# Side-chain recognition between an antibody Fv and DNA-binding protein HU

The target was the DNA-binding protein HU from Bacillota, with the sequence: MNKKELVEIVSVKHDLTKKEADILVDTVFDTMIETMMNGEKVLISGFGTFKVNERKARKGVSPKTKEAILIPESRTITFKPSNKLKDAMN

The starting antibody Fv had the sequence: VH: EVQLVQSGAEVKKPGSSVKVSCKASGGSFRNSAISWVRQAPGQGLEWMGVIIPIEGYINYAQKFQGRVTITADESTSTAYMELSSLRSEDTAVYYCARVLLGGPYRIYWGQGTLVTVSS VL: NFMLTQPHSVSESPGKTVTISCTRSSGGSGILGVQWYQQRPGSAPTTVIYESKRRPSGVPDRFSGSIDSSSNSASLTISGLKTEDEADYYCQSTKWTDMILVFGGGTKLTVL

Folding the sequences together gives this model.
Amino acid sequence: MNKKELVEIVSVKHDLTKKEADILVDTVFDTMIETMMNGEKVLISGFGTFKVNERKARKGVSPKTKEAILIPESRTITFKPSNKLKDAMN
Amino acid sequence: EVQLVQSGAEVKKPGSSVKVSCKASGGSFRNSAISWVRQAPGQGLEWMGVIIPIEGYINYAQKFQGRVTITADESTSTAYMELSSLRSEDTAVYYCARVLLGGPYRIYWGQGTLVTVSS
Amino acid sequence: NFMLTQPHSVSESPGKTVTISCTRSSGGSGILGVQWYQQRPGSAPTTVIYESKRRPSGVPDRFSGSIDSSSNSASLTISGLKTEDEADYYCQSTKWTDMILVFGGGTKLTVL
């Protein structure tokens, strides 16, 4: 399922135009993304938790060349499903 | 160092097409979001579309849908924007704008390519 | 999609402080992740602020960014104004689900 398909489901189920449904779907995901870009977790009870892990820029060693390099700043996101979601899958 | 170098200025006749190149250096080319943005004389910045090579993702602004084609060549680390059925109002400076995914959300700009559409 | 609104122009004297606002209309994401670009005549835009508050290397610390979530706005503040700061300034935010760049209309800064 992609975003367009999700928007269609919301549109049909709630008797909304595709434009109105698109705004609602965008608001949910863009709000979650903004929260995580700010370093804050997103907890959806019954679904799971999105956690942000940041690594500052640092000096390191290339695993391929074994030479000293600058490792740039990075951010990663991990998802931990809720116990309710895990139980539903089993 | 992240750098974007665009092809040179072009003069085009109405009804023709133009293809602008944007050669990227620094960081992973395929793990980039590369947008095209234009600026008509005395006007603001107008987003035209984006390509994300690693995801196979392309999105065009509705205004340009059907006239714009954005492509990427990973072997040369070069993005392209082609605009067809040119009109005088397409006279603008065309910029590529790049962000490296998976790190800080900082956009780097190409130097711009002037496209003049005149008879 | 949402829109970003900026004042058309601002002016201030050398050595003073100016603030340029960027207000998001309804719809889409909040005002987090706002970029600010400086553009001098005949030149490409250059980033002076990204991720709302961060400065690229080489940008003076007299440039700063802030967010006011209650008014759904961001601000670029330039202290100790210099004549070289005279330029157009654009705010930009991203509609993340579609990877669309949304630009403000631009603000002409005059340093008198």
């Amino acid at each position: 399922m992609n975003k367009k398909e999700l928007v269609e489901i919301v549109s049909v189920k709630h008797d909304l135009t595709k434009k109105e449904a698109d705004i609602l779907v965008d608001t949910v995901f863009d709000t979650m993304i903004e929260t995580m870009m700010n370093g804050e977790k997103v907890l959806i009870s019954g679904f799971g938790t999105f956690k942000v892990n940041e690594r500052k820029a640092r000096k390191g060693v290339s695993p391929k060349t074994k030479e000293a390099i600058l490792i740039p700043e990075s951010r990663t996101i991990t998802f931990k499903p809720s116990n309710k979601l895990k139980d539903a899958m089993n | 160092e992240v750098q974007l170098v665009q092809s040179g200025a072009e003069v085009k006749k109405p009804g023709s097409s133009v293809k602008v190149s944007c050669k990227a250096s620094g960081g992973s080319f395929r793990n980039s979001a590369i947008s095209w943005v234009r600026q008509a004389p005395g006007q603001g910045l107008e987003w035209m579309g984006v390509i994300i090579p690693i995801e196979g993702y392309i999105n065009y602004a509705q205004k340009f849908q059907g006239r714009v084609t954005i492509t990427a060549d990973e072997s040369t680390s070069t993005a392209y924007m082609e605009l067809s059925s040119l009109r005088s109002e397409d006279t603008a400076v065309y910029y590529c704008a790049r962000v490296l995914l998976g790190g800080p959300y900082r956009i780097y700009w190409g130097q711009g390519t002037l496209v003049t559409v005149s008879s | 999609n949402f829109m970003l609104t900026q004042p058309h122009s601002v002016s201030e004297s050398p050595g003073k402080t100016v603030t340029i606002s960027c207000t998001r209309s309804s719809g889409g994401s909040g005002i987090l992740g706002v970029q600010w670009y400086q553009q001098r005549p005949g030149s490409a835009p250059t980033t002076v602020i990204y991720e709302s508050k961060r400065r690229p290397s080489g940008v003076p610390d007299r440039f700063s960014g802030s967010i006011d979530s209650s008014s759904n706005s961001a601000s670029l503040t330039i202290s100790g104004l210099k004549t070289e700061d005279e330029a157009d300034y654009y705010c930009q935010s991203t509609k993340w689900t579609d990877m669309i760049l949304v630009f403000g209309g631009g603000t002409k800064l005059t340093v008198l």

The site lay mainly along a helix of HU, where the acidic Asp22, Asp26, Asp30 and Glu34 ran beside the nonpolar Phe29, Ile33 and Met37. HU Lys3, Glu73 and Arg75 added further charges. The Fv met the helix chiefly through CDR-L3, while CDR-L2 and CDR-H3 reached the region of Glu73 and Arg75.

Antibody residues are marked VH or VL and numbered sequentially along each chain; unmarked residues belong to HU. Each variant was compared with the template, the best design up to that point. All structures and outcomes here came from a computational model and, though plausible, were not verified by experiment.

1. VH Y105G + VL R54G ranked lower than the starting design. VH Tyr105 in CDR-H3 had only grazed Met37 and Arg75, while VL Arg54 in CDR-L2 had formed a salt bridge with Glu73, close to the like charge of Arg75. The variant could not be placed reliably on HU. The missing side chains or the flexibility of two new glycines may have been responsible.

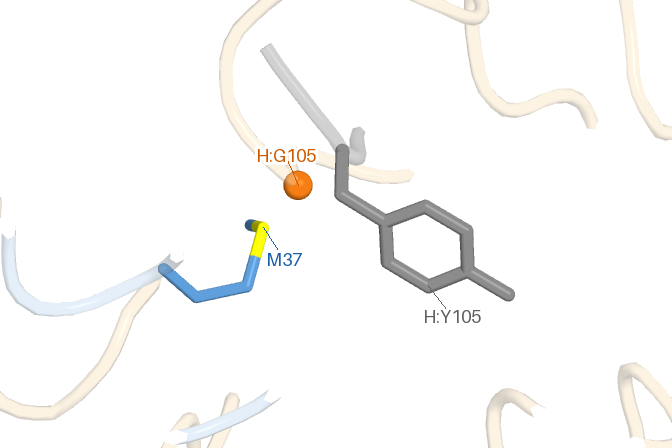
VH Y105G is shown near Met37, with the old side chain gray, the new one orange and target residues blue. These views use one predicted model apiece and draw its polar contacts as dashes; the discussion ignores those that don't recur across predictions.

2. VL I31S left the ranking essentially unchanged. VL Ile31 in CDR-L1 had no consistent partner, and the serine merely brushed Glu34, while neighboring VL Leu32 lost its packing against that residue. Little seemed to depend on this position in the starting design, which remained the template.

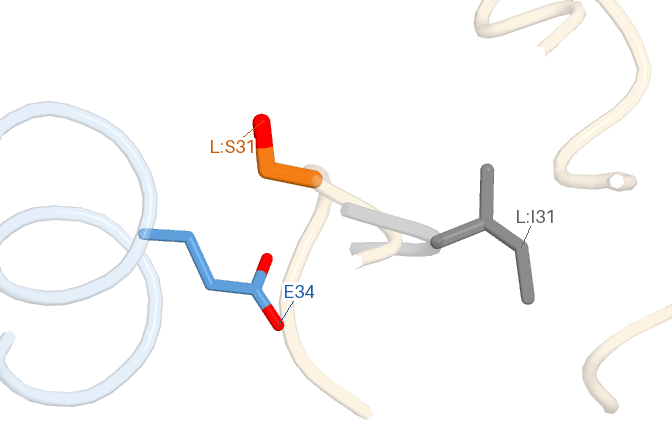
VL I31S is shown beside Glu34, with the earlier binder superimposed on the new pose.

3. VL D98K was a better predicted binder and became the template. The aspartate in CDR-L3 had paired with Lys3 but sat near two like charges, Asp22 and Asp26. Lysine reversed the arrangement, bridging both carboxylates at the price of lying near Lys3. Two attractions for one repulsion appeared to be the better balance, even though VL Lys95 lost its contacts with Asp26 and VH Pro104 its packing against Glu73.

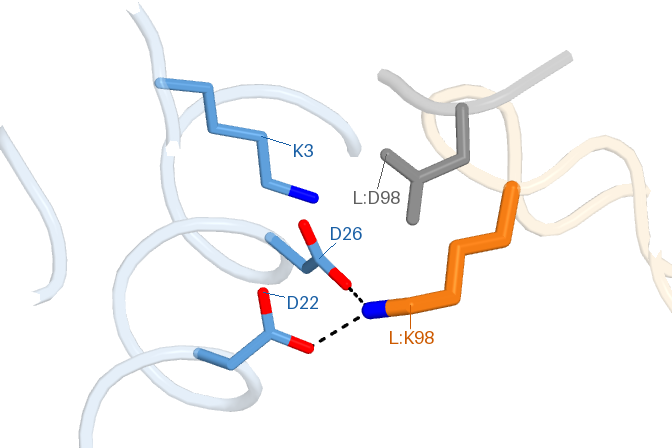
VL D98K is shown among Lys3, Asp22 and Asp26.

4. VL I31H + VL K98W ranked far lower, and the model found no dependable pose. VL Ile31 had made no persistent contact, whereas VL Lys98 had bridged Asp22 and Asp26. Putting a bulky, uncharged ring at that acidic pair was the likelier cause, although the histidine could not be excluded.

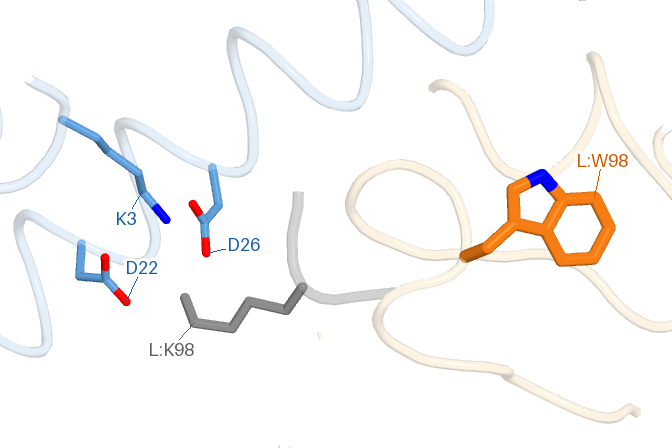
VL K98W is overlaid on the template's pose near Lys3, Asp22 and Asp26.

5. VL I31S, now made alongside VL Lys98, again ranked level with the template. The serine formed a hydrogen bond with Glu40, where isoleucine had lacked a regular partner. An exposed hydrogen bond often gains little because it replaces bonds to water, which may explain the result. The change was not kept.

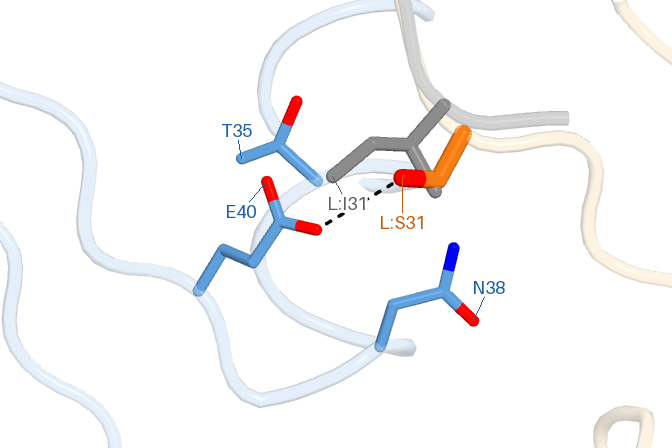
VL I31S is shown with Thr35, Asn38 and Glu40.

6. VL E51F + VL T97S gave a far poorer predicted binder. VL Glu51 in CDR-L2 had formed a salt bridge with Arg75, and VL Thr97 in CDR-L3 had hydrogen-bonded to Asp26 and Asp30 while resting against the latter. No reliable complex emerged for the variant. Serine retains a hydroxyl, whereas phenylalanine cannot make a salt bridge, so VL E51F was chemically the harsher change, but their effects were not separated.

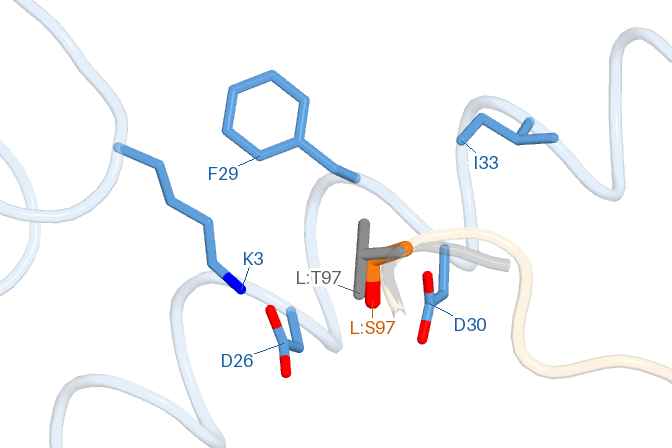
VL T97S is overlaid on the template's pose beside Asp26, Phe29 and Asp30.

7. VL K98R ranked lower. Arginine kept the bridges to Asp22 and Asp26 and the proximity to Lys3, while VH Pro104 and VH Tyr105 gained packing against Glu73 and Met37, respectively. These contacts did not explain the decline, and lysine stayed.

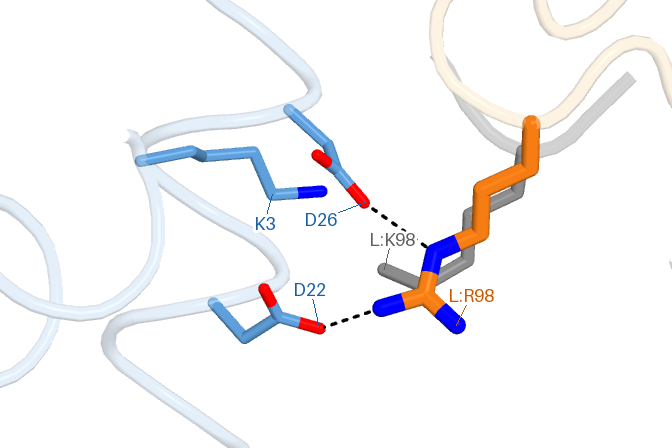
VL K98R is shown with Lys3, Asp22 and Asp26.

8. With VL G33F, the design ranked higher and became the template. Glycine had offered HU no steady contact from this CDR-L1 position, but the phenyl ring lay against Glu34, Met37 and Asn38. Packing also appeared between VL Trp96 and Glu34, VH Tyr105 and Met37, and VH Pro104 and Glu73. The new side chain probably filled unused space over the helix.

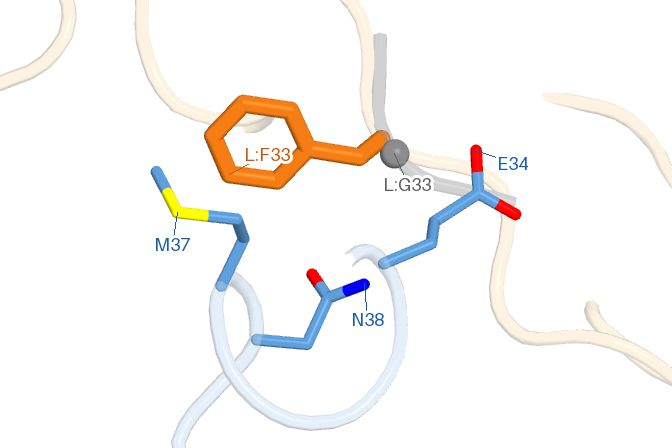
VL G33F is shown beside Glu34, Met37 and Asn38.

9. VH Y105N + VL F33I was a better predicted binder, and both changes were carried forward. VH Asn105 only skimmed Met37, against which the tyrosine had packed. VL Ile33 kept the contacts with Glu34 and Met37 but gave up Asn38. Meanwhile VL Glu51 settled against Met37, and VL Thr97 lost its packing with Phe29 and Asp30. Smaller side chains may have fitted better around Met37, though this variant alone could not apportion the gain.

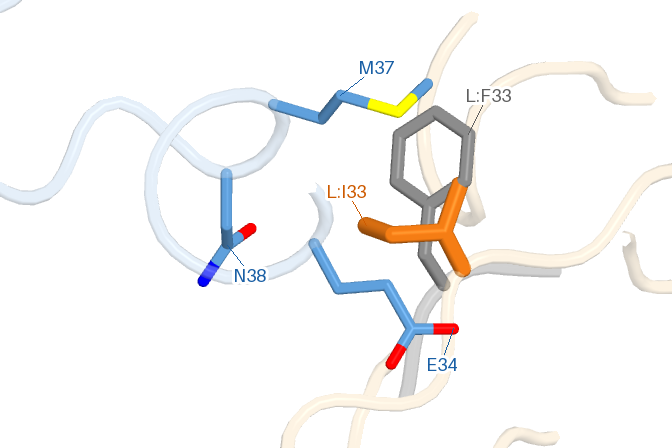
VL F33I is shown with Glu34, Met37 and Asn38.

10. VL I31Q ranked far below the template. By this stage VL Ile31 lay against Thr35 and Asn38. Glutamine replaced that packing with a hydrogen bond to Asn38, and VL Trp96 lost its packing against Asp30. Serine had been tolerated when the isoleucine had no steady partner, so a preference for nonpolar contact seemed to arise once the position joined the interface.

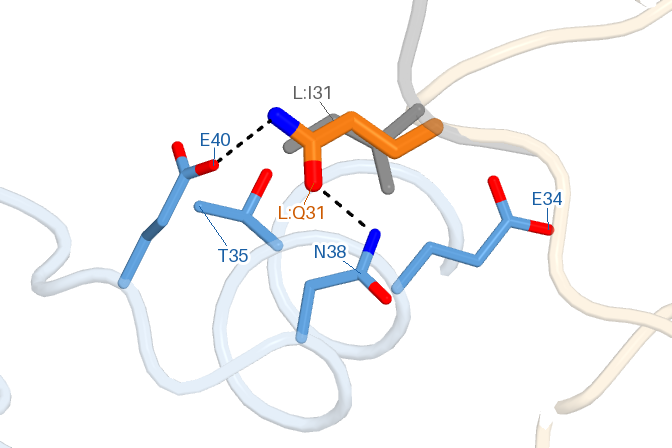
VL I31Q is shown near Glu34, Thr35, Asn38 and Glu40.

11. VL I31V made no appreciable difference to the ranking. Valine rested against Glu34 and Asn38 instead of Thr35 and Asn38, and VL Thr97 regained packing with Asp30. Either branched, nonpolar side chain apparently suited this surface, and the template kept isoleucine.

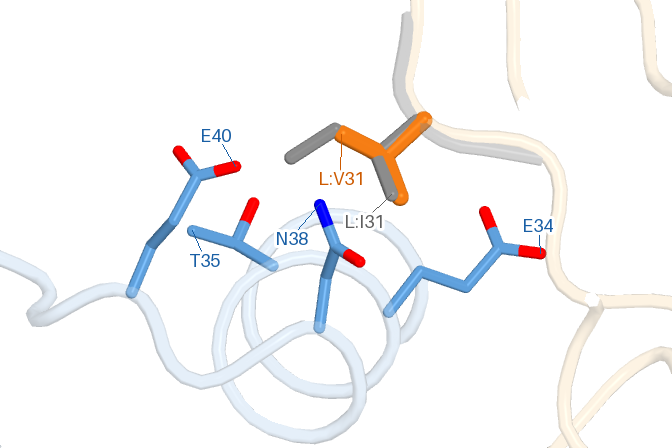
VL I31V is shown near Glu34, Thr35, Asn38 and Glu40.

12. The reversion VH N105Y was a comparable predicted binder, so asparagine remained. Tyrosine restored packing against Met37, which asparagine had scarcely reached, without evident benefit. This pointed to VL F33I as the main source of the gain in variant 9.

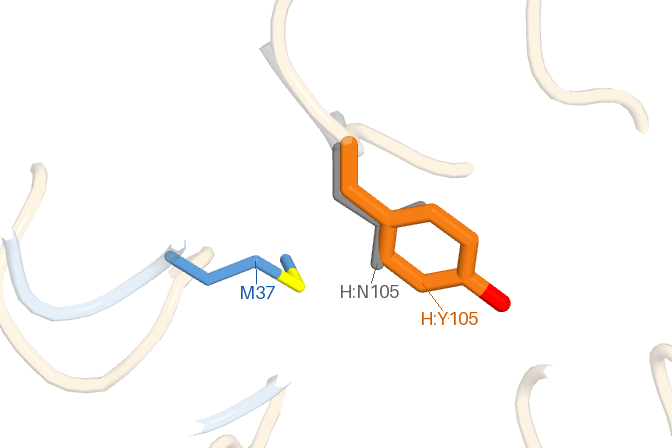
VH N105Y is shown beside Met37.

13. VL T97F was a much poorer predicted binder. Phenylalanine kept the backbone hydrogen bond to Asp30 and packed against Lys3 and Phe29, but the threonine's side-chain bonds to Asp26 and Asp30 were gone. A salt bridge from VL Arg24 to Glu34 and the packing of VL Trp96 against Asp30 also disappeared. Added packing, including some by VL Ile31 and VL Lys98, apparently could not replace a small hydrogen-bond donor between two carboxylates.

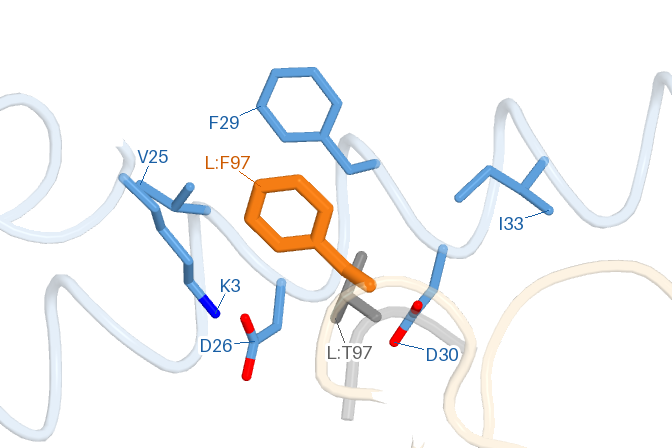
VL T97F is shown among Lys3, Asp26, Phe29 and Asp30.

14. VL R54Y + VL T94V ranked about even with the template and was not adopted. VL Arg54 had bridged Glu54 and Glu73, whereas tyrosine found no lasting partner. VL Val94 in CDR-L3 grazed Glu34 just as threonine had, and VH Asn105 gained packing against Met37. The lost bridges may have been worth little, or were offset by relief of the repulsion from Arg75.

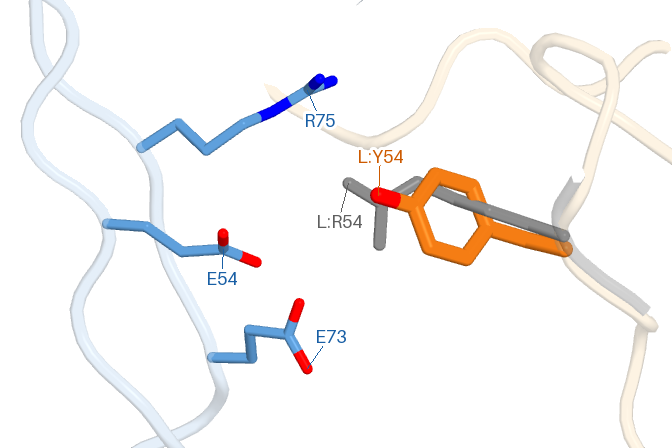
VL R54Y is shown with Glu54, Glu73 and Arg75.

15. VL I33N + VL W96F ranked much lower. Asparagine exchanged packing against Glu34 and Met37 for a hydrogen bond to Asn38. In CDR-L3, phenylalanine retained the backbone bond to Asp30 and the contacts with Ile33 and Met37, but lacked the tryptophan's packing against Asp30 and Glu34. New contacts by VH Asn105, VL Ile31 and VL Thr97 did not compensate. Both changes reduced coverage of the helix, and either could have caused the fall.

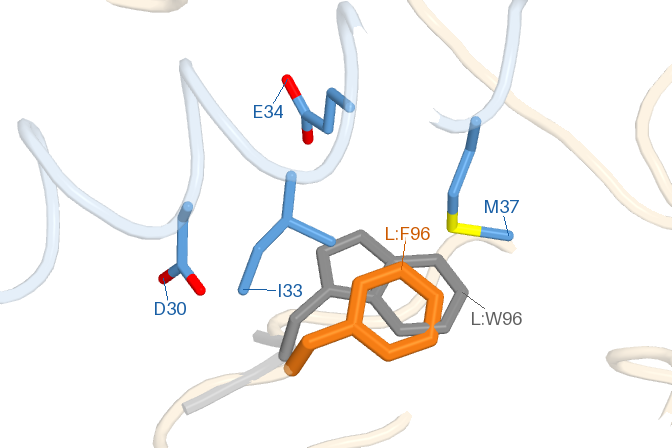
VL W96F is shown beside Asp30, Ile33, Glu34 and Met37.

The best design was variant 9, which differed from the start by VH Y105N + VL G33I + VL D98K. It was a far better predicted binder than the starting Fv, and its interface was modelled with confidence.

Its sequence was: VH: EVQLVQSGAEVKKPGSSVKVSCKASGGSFRNSAISWVRQAPGQGLEWMGVIIPIEGYINYAQKFQGRVTITADESTSTAYMELSSLRSEDTAVYYCARVLLGGPNRIYWGQGTLVTVSS VL: NFMLTQPHSVSESPGKTVTISCTRSSGGSGILIVQWYQQRPGSAPTTVIYESKRRPSGVPDRFSGSIDSSSNSASLTISGLKTEDEADYYCQSTKWTKMILVFGGGTKLTVL

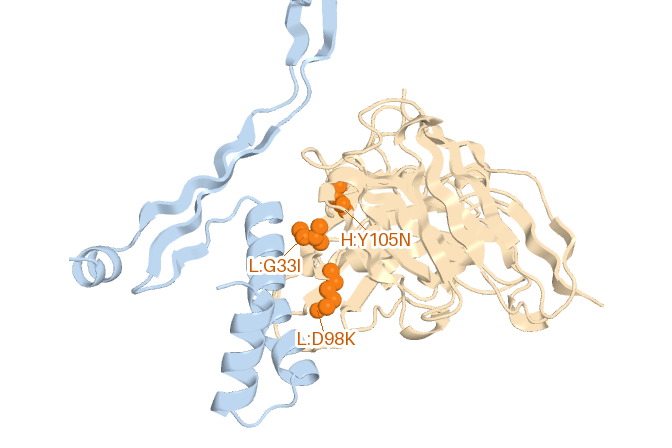
The final complex is shown with HU pale blue, the Fv pale orange and the side chains that differ from the start as orange spheres.

Against HU, the predictions favored an interface carried by CDR-L3 and CDR-L1. At the acidic stretch of the helix, they favored lysine at VL 98, facing Asp22 and Asp26, and threonine at VL 97, bonding to Asp26 and Asp30. Farther along, they favored nonpolar coverage: isoleucine at VL 33 over Glu34 and Met37, and isoleucine or valine at VL 31 near Asn38. VL Trp96 across the helix and VL Glu51 opposite Arg75 appeared worth keeping, although neither was changed alone. VH 105 and VL 54 were more permissive, but did not tolerate glycine at both together.

The predictions disfavored aspartate or arginine at VL 98 and a bulky ring at VL 97, and probably at VL 98 as well. Variants that traded established CDR-L1 packing for an amide's hydrogen bond to Asn38 also fared poorly.